# Design review: a nanobody against an Oceanobacillus SLAP domain-containing protein

The target is a SLAP domain-containing protein from Oceanobacillus, and the sequence below may be only one domain of it.

Target sequence: MQQLVFQSAWDKQIAPNDREKIIKLFNSSKDDLHTEITFLPIKQAFNHEHALLVTVLIHNFTDIDFPIENLQLSYYETNHPVAEHSFSFPGLTVTANTSMPWTFIFPHSSWLSEPLLQDGELIIIN

The binding site joins a loop and strand, D31 to P41, to Y76 through N79 and to a second strand with its leading loop, D119 to I124. It mixes acidic residues (D31, E36, E77, D119, E121) with greasy ones (I37, F39, L40, I123, I124).

The binder is a nanobody, numbered sequentially along its chain. CDR1 faces the 31–38 stretch and Y76, E121 and I123; CDR2 covers Y76 to N79, P41 and E121; CDR3 runs beside E36 to F39 and I124.

Starting binder sequence: QVQLAESGGGLVQPGGSLRLSCSASGGRVIFVIMGWYRQAPGKQRELVASIFWRDPDNTNYADSVKGRFTISRDNVEKRVYLEMNNLKPEDTAVYYCNARSTTRNYWGQGTQVTVSS

Co-folded model of the target and the binder:
């Protein structure tokens, strides 16, 4: 049975309204029948340092723990790669049959083109 | 196991039209992007058109086909179409259906499109 988990630091800082939105998104998507990792878009934004923040619900629909180590991601908008970056978060694992919200920060130096914040999608490229 | 099957290729005169179709079967996979690539003899495979599965208004076209080709998808089934109008000899190629999930890239076997007098 798929479970929703909030990483502890994330859990401490999330606004109640945002938590409710994520719970609703999880409940509407948790019964998708497939056997892979998926990223369900939640939000995109820029921070003060001109970095691109891509917030997703990570679904691990597999029976295998998914550690976030050397994870190469491509962020697409308008069907073009917009940013690509490698992520490693020591100790961060999305365990088997678990969903977890997470924000991937793409530094300005990782941009391939100007993000438009329009319905982007996240893909694993390694 | 996901399989992609193309149909609709063939021989057509310059200025003619063809409609390619690609259906996905097998496996329980959520697609992110579907599209069409083509490869002419001696050339590299190139993107023709692509479409986001969750937002079918979000499409992309190669410059050489803009205004002539239209990609679309079925609202219900995992199927994508390429309507090709005003075909030119330079459009002659094997056309490949492509589907991408978060983790994997799937290809069809290809369908030949030949534009010749």
């Amino acid at each position: 049975m798929q479970q929703l988990v909030f990483q502890s630091a994330w859990d401490k800082q999330i606004a109640p309204n945002d938590r409710e939105k994520i719970i609703k998104l999880f409940n509407s998507s948790k019964d998708d029948l497939h056997t892979e990792i998926t990223f369900l878009p939640i939000k995109q934004a820029f921070n003060h340092e001109h970095a691109l923040l891509v917030t997703v619900l990570i679904h691990n629909f597999t029976d295998i723990d998914f550690p976030i180590e050397n994870l190469q991601l491509s962020y697409y908008e308008t069907n073009h790669p917009v940013a690509e970056h490698s992520f490693s978060f020591p100790g961060l694992t999305v365990t088997a049959n678990t969903s977890m919200p997470w924000t991937f920060i793409f530094p300005h130096s990782s941009w391939l083109s100007e993000p438009l914040l329009q319905d982007g999608e996240l893909i694993i490229i390694n | 196991q996901v399989q992609l099957a193309e149909s609709g290729g063939g021989l057509v005169q310059p200025g003619g039209s063809l409609r390619l179709s690609c259906s996905a079967s097998g496996g329980r996979v959520i697609f992110v992007i579907m599209g069409w690539y083509r490869q002419a003899p001696g050339k590299q495979r190139e993107l023709v058109a692509s479409i986001f599965w969750r937002d079918p208004d979000n499409t992309n076209y190669a410059d050489s086909v803009k205004g002539r080709f239209t990609i679309s998808r079925d609202n219900v089934e995992k199927r994508v179409y390429l309507e090709m109008n005003n075909l030119k000899p330079e459009d002659t190629a094997v056309y490949y259906c492509n589907a991408r999930s978060t983790t994997r890239n799937y290809w069809g076997q290809g369908t030949q499109v030949t534009v010749s007098s």

Structures and outcomes alike are a prediction model's reading of the interface; nothing here was measured in a lab.

## D55→N

Relative to the starting design, D55→N seems to strongly favor complex formation with the target, by prediction. It becomes the best design so far. In CDR2, D55 sits close to the target's D119, and both are negative. N55 hydrogen-bonds to D119 instead. Removing the charge repulsion probably helps, even though S50 and N58 of the binder lose their hydrogen bonds to N79.

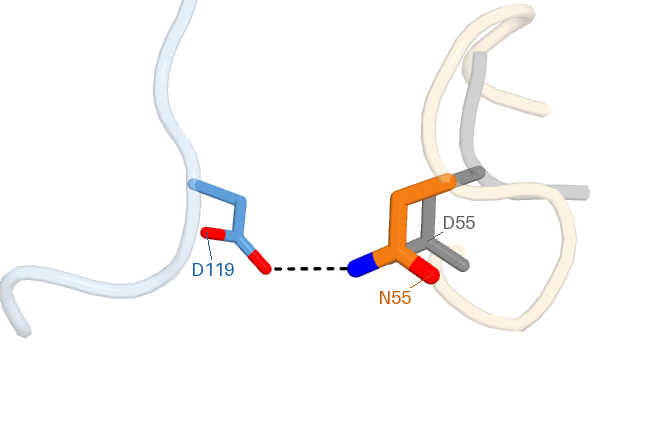
Close-up of D55→N beside target residue D119, with the old side chain gray, the new one orange and the target blue. These views use one predicted model apiece and draw its polar contacts as dashes; a bond that most other predictions lack is treated as absent in the text.

## R100→G

Taken on its own, R100→G appears to disfavor predicted binding by a wide margin, and the change is dropped. R100, in CDR3, hydrogen-bonds to the target's Y76 and lies against I123. With glycine the model finds no placement it trusts. Glycine has no side chain to replace either contact, which is the likely reason.

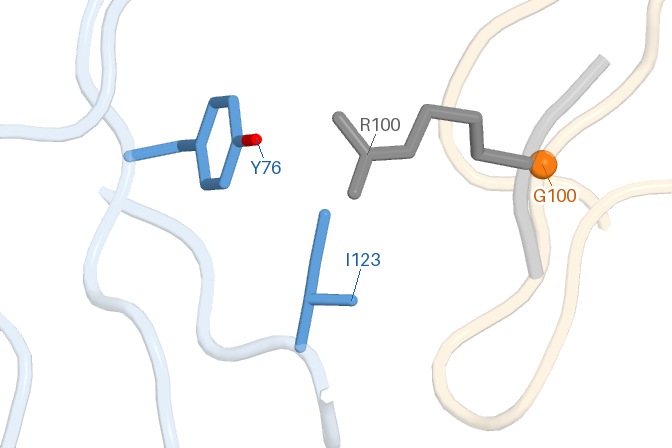
Close-up of R100→G near target residues Y76 and I123.

## T102→A

After T102→A, the binder is predicted to show a loss in affinity relative to the best design so far, which stays in place. T102 of CDR3 touches I37, T38, F39 and I124, and pairs backbone to backbone with I124. A102 keeps that pairing and the F39 contact but loses the other side-chain contacts. Alanine also lacks threonine's polar hydroxyl, which may matter here.

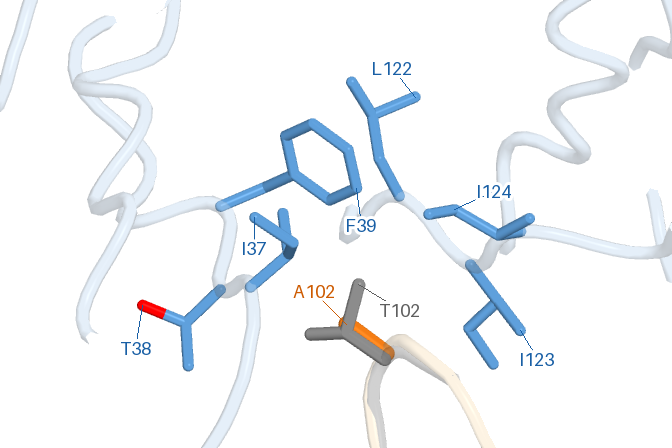
Close-up of T102→A among target residues I37, T38, F39, L122, I123 and I124.

## N58→S + R100→L + T103→V + R104→S

Relative to the best design so far, this set of four seems to disfavor complex formation in the prediction, so none is carried forward. In CDR2, N58 gives up its side-chain bond to the backbone of E77, while S58 bonds to N79. In CDR3, L100 still meets I123 but loses the hydrogen bond to Y76. V103 swaps a hydrogen bond to E36 for contact with E36 and I37, and S104 gains a bond to E36. With gains and losses mixed, no single change can be blamed.

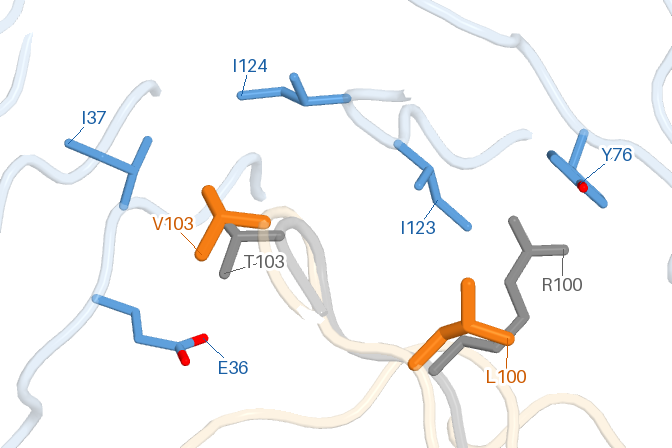
Close-up of T103→V and R100→L near target residues E36, I37, Y76, I123 and I124.

## S101→I + T102→W

Taken together, S101→I + T102→W appears to disfavor predicted binding heavily, and the best design so far is unchanged. S101 hydrogen-bonds to E36, and T102 fills the small space along I37 to F39 and I124. The variant yields no dependable pose. Two much bulkier side chains, neither suited to bonding with E36 as serine does, plausibly crowd this part of CDR3, but the pair cannot be separated.

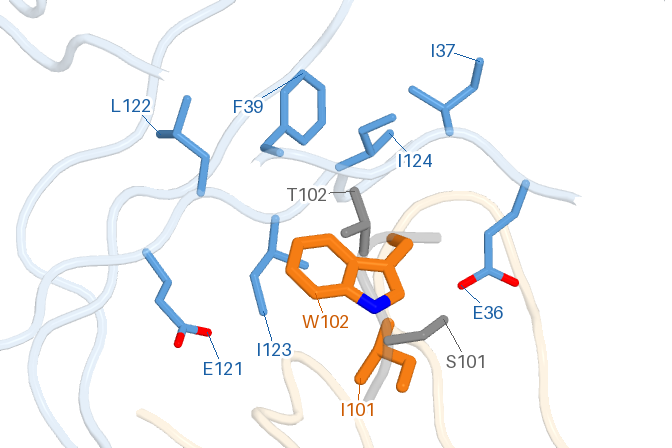
Close-up of T102→W and S101→I around target residues E36, I37, F39, E121, L122, I123 and I124.

## F52→G + R54→W + N55→D + T103→S

After these four changes, the binder is predicted to show a large loss in affinity relative to the best design so far, which is kept. F52 lies across Y76, E77, T78 and E121; R54 forms a salt bridge with E121; N55 bonds to D119; T103 bonds to E36. The model cannot place the new version reliably. Losing R54's positive charge while putting a negative one back beside D119 could well contribute, though the set hides each share.

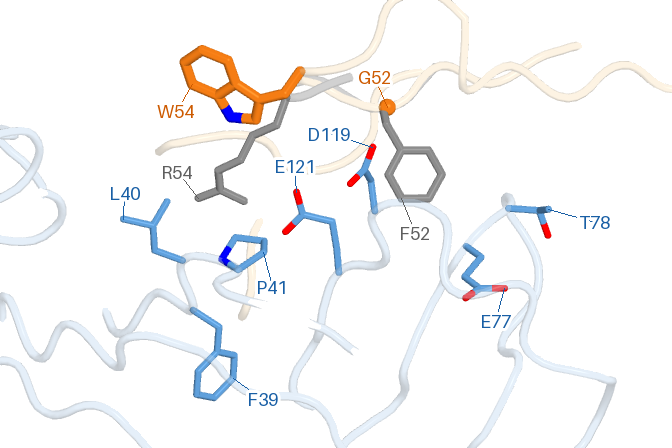
Close-up of R54→W and F52→G, laid onto the earlier design's pose, near target residues F39, L40, P41, E77, T78, D119 and E121.

## T102→S

Relative to the best design so far, T102→S seems to favor complex formation in the prediction, and it is carried forward. S102 keeps its contact with F39 and its backbone pairing with I124, but no longer touches I37 or T38. Elsewhere, N58 gains a hydrogen bond to D119. Serine retains a hydroxyl, as alanine did not, yet the contacts only partly explain the gain.

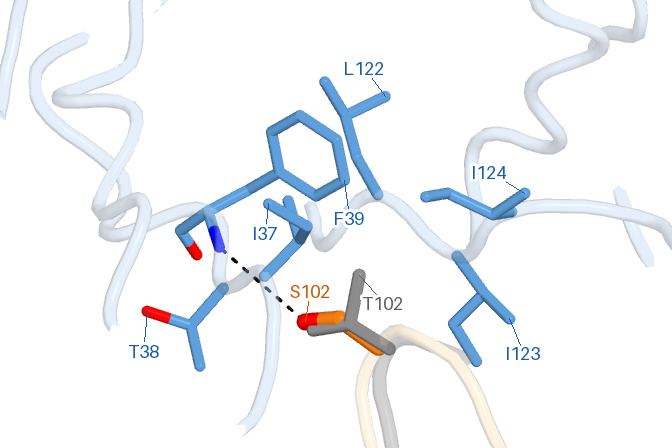
Close-up of T102→S among target residues I37, T38, F39, L122, I123 and I124.

## S102→T + T103→V

Taken together, S102→T + T103→V appears to favor predicted binding, giving a new best design so far. T102 again reaches I37, T38, F39 and I124, and its side chain now hydrogen-bonds to the backbone of F39. V103 loses the bond to E36 but rests against E36 and I37, while R104 forms a salt bridge with E36. The fuller contact along the strand is a reasonable explanation, but the two changes share the credit.

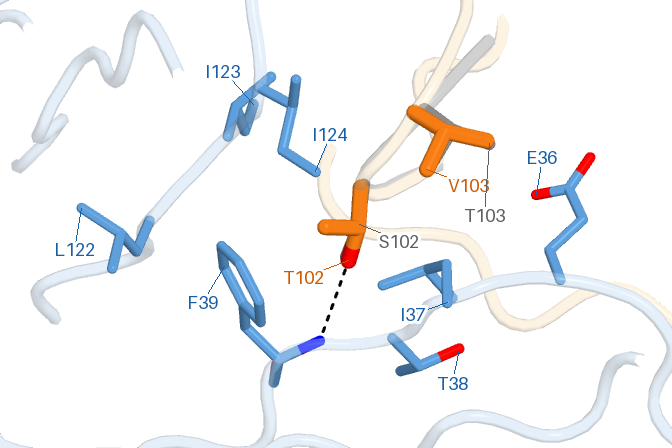
Close-up of S102→T and T103→V near target residues E36, I37, T38, F39, L122, I123 and I124.

## I30→Q + S50→R + R100→G + R104→L

After these four changes, the binder is predicted to show a large loss in affinity relative to the best design so far, so all are set aside. I30 of CDR1 touches H34 and T38, S50 only grazes N79, R100 bonds to Y76, and R104 pairs with E36. No trustworthy pose remains. R100→G had already failed alone, so it may suffice to explain the result; the other three stay untested.

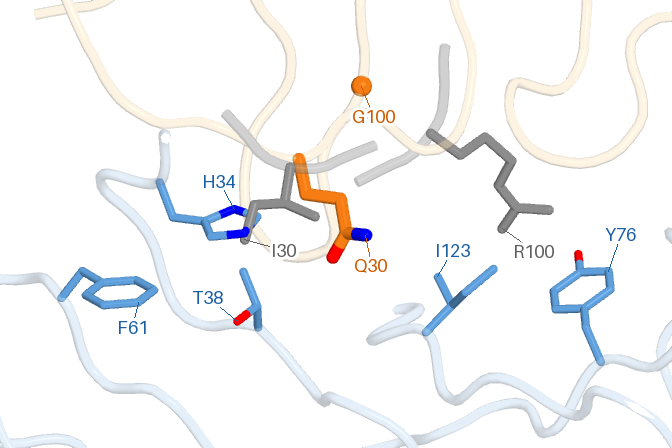
Close-up of I30→Q and R100→G near target residues H34, T38, F61, Y76 and I123.

## R54→K

Relative to the best design so far, R54→K seems to strongly disfavor complex formation in the prediction, and R54 is retained. R54 contacts L40 and P41 and forms a salt bridge with E121. K54 carries the same charge but makes only slight contact with P41 and E121. Arginine's larger head group is probably what lets it serve both the greasy and the acidic neighbors.

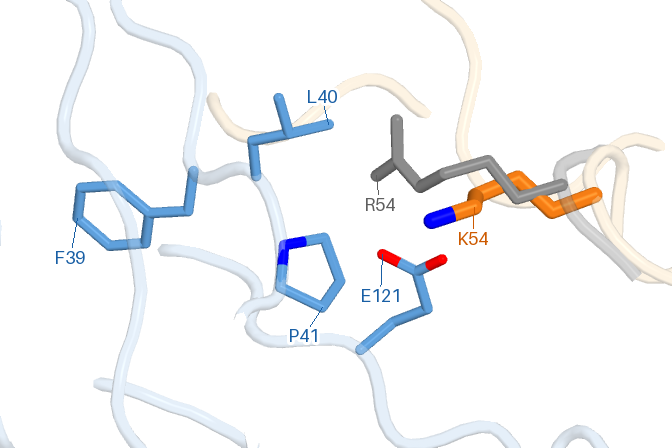
Close-up of R54→K near target residues F39, L40, P41 and E121.

## V29→K + F52→Y

Taken together, V29→K + F52→Y appears to disfavor predicted binding by a wide margin, and neither is kept. V29 of CDR1 rests on E36, whereas K29 has only a faint contact with D32. Y52 gains hydrogen bonds to the backbone of T78 and D119 but leaves Y76 and E77. Several contacts appear elsewhere too, so the contacts don't account for such a large drop.

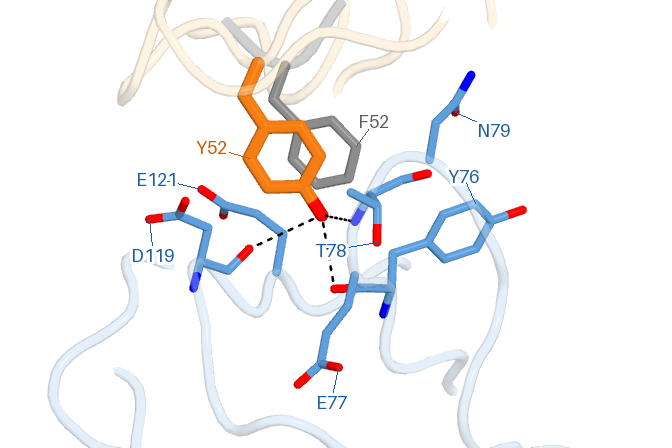
Close-up of F52→Y near target residues Y76, E77, T78, N79, D119 and E121.

## N58→S

After N58→S, the binder is predicted to show a loss in affinity relative to the best design so far, which stands. N58's side chain bonds to the backbone of E77 and also to D119. S58 loses both, leaving a bond from its own backbone to N79. Serine is shorter and lacks the amide group, which likely explains the loss.

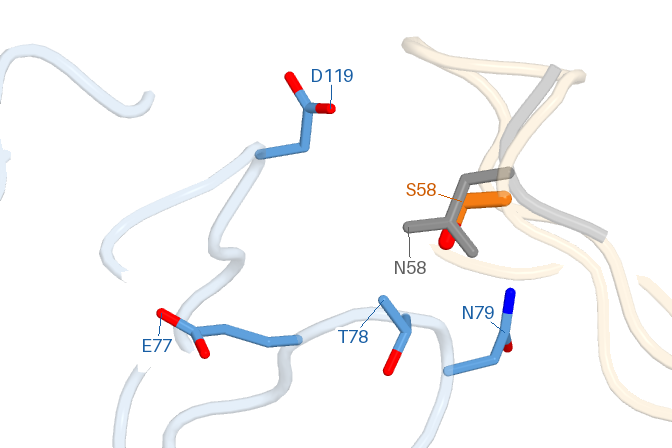
Close-up of N58→S near target residues E77, T78, N79 and D119.

## R54→K + N55→L + R100→Y + S101→D

Relative to the best design so far, this set seems to strongly disfavor complex formation in the prediction, and it is not adopted. The previous side chains meet E121, D119, Y76 and E36 in turn; the new ones have no pose worth trusting. R54→K was already harmful alone, and D101 would put a negative charge near E36. Their separate weights remain unknown.

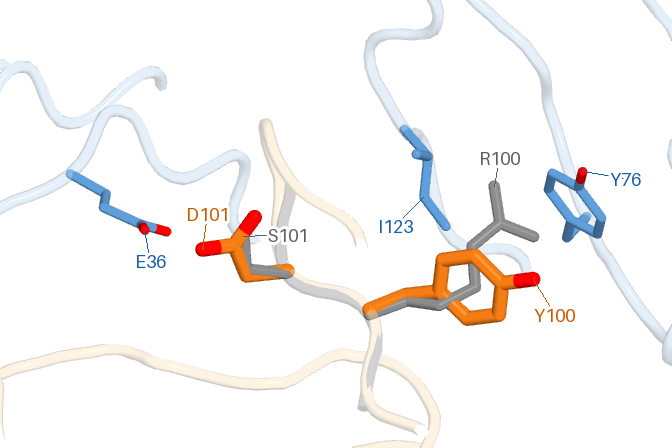
Close-up of R100→Y and S101→D, laid onto the earlier design's pose, near target residues E36, Y76 and I123.

## V32→L + F52→E + R100→E + S101→T

Taken together, these four changes appear to disfavor predicted binding heavily, and the best design so far is untouched. V32 touches E121 and I123, F52 spans Y76 to E121, R100 bonds to Y76, and S101 bonds to E36. The model offers no convincing pose afterward. A negative E52 near E77, D119 and E121 invites repulsion, a likely but unisolated cause.

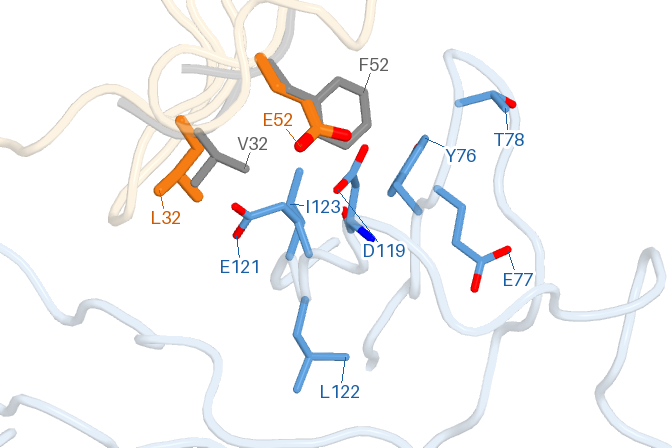
Close-up of F52→E and V32→L, laid onto the earlier design's pose, near target residues Y76, E77, T78, D119, E121, L122 and I123.

## F52→R + R100→L + S101→T + V103→S

After these four changes, the binder is predicted to show a gain in affinity over the best design so far, and all are carried forward. R52 forms a salt bridge with E121 and side-chain hydrogen bonds to the backbone of Y76, E77, T78 and D119. L100 trades Y76 for I123, T101 keeps the bond to E36, and S103 bonds to E36 and the backbone of I37. The salt bridges of R54 and R104 are lost. A positive charge at 52 suits this acidic patch, though the set shares the credit.

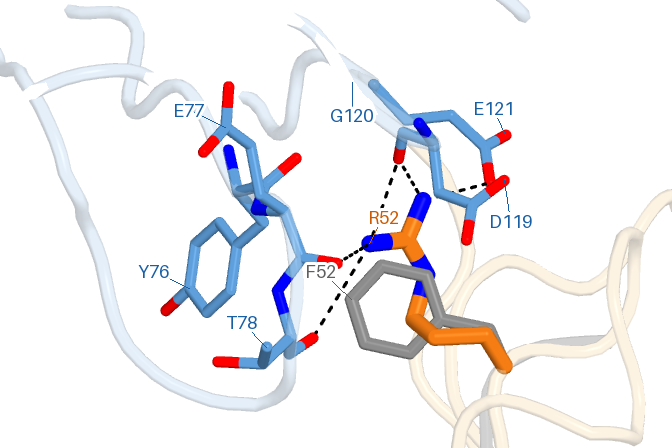
Close-up of F52→R near target residues Y76, E77, T78, D119, G120 and E121.

## I33→Y

Relative to the best design so far, I33→Y seems to strongly disfavor complex formation in the prediction, and I33 stays. I33 of CDR1 sits against Y76; Y33 moves to T78 and N79, and the whole pose shifts. R28 loses its salt bridge with D31. The larger, more polar tyrosine probably doesn't fit the space isoleucine fills.

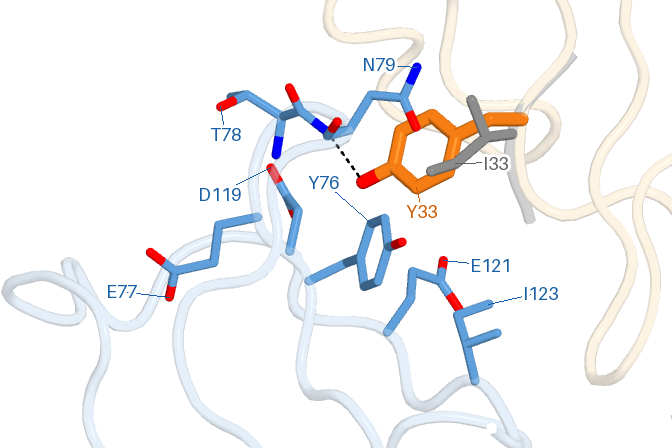
Close-up of I33→Y near target residues Y76, E77, T78, N79, D119, E121 and I123.

## The overall best design

The best design overall is the one carrying F52→R, D55→N, R100→L, S101→T and T103→S relative to the start. It is predicted to be far better than the starting design, with a confidently modelled interface.

Final binder sequence: QVQLAESGGGLVQPGGSLRLSCSASGGRVIFVIMGWYRQAPGKQRELVASIRWRNPDNTNYADSVKGRFTISRDNVEKRVYLEMNNLKPEDTAVYYCNALTTSRNYWGQGTQVTVSS

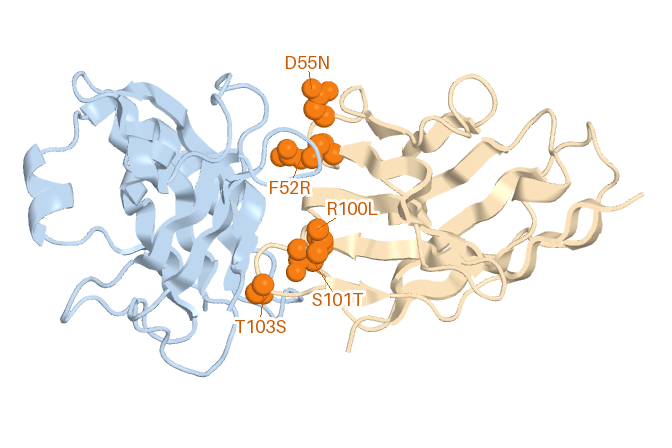
The whole final complex, target pale blue and binder pale orange, with the side chains that differ from the start as orange spheres.

## What this target wants from a binder

The predictions favor a CDR2 matched to the acidic patch. Position 54 wants arginine; lysine's charge alone does not suffice. Position 55 wants a neutral, hydrogen-bonding asparagine rather than aspartate beside D119. Asparagine at 58 is preferred to serine. Arginine at 52 looks promising and phenylalanine is workable, while glycine, glutamate and tyrosine appear only in losing combinations.

In CDR3, position 102 favors threonine or serine along the strand; alanine is weaker, and tryptophan fails in company. Position 101 suits a small hydroxyl side chain facing E36. Position 100 needs a real side chain: arginine and leucine both occur in favored designs, though leucine also appears in a losing set, and glycine is best avoided. Position 103 is more forgiving, with threonine, valine and serine all found in favored designs.

In CDR1, keep isoleucine at 33 against Y76. V29, I30 and V32 also touch the target, but their replacements were tried only in combinations, so their individual importance remains open. Above all, avoid adding negative charge near D119, E121 or E36, and avoid bulk where CDR3 meets the strand.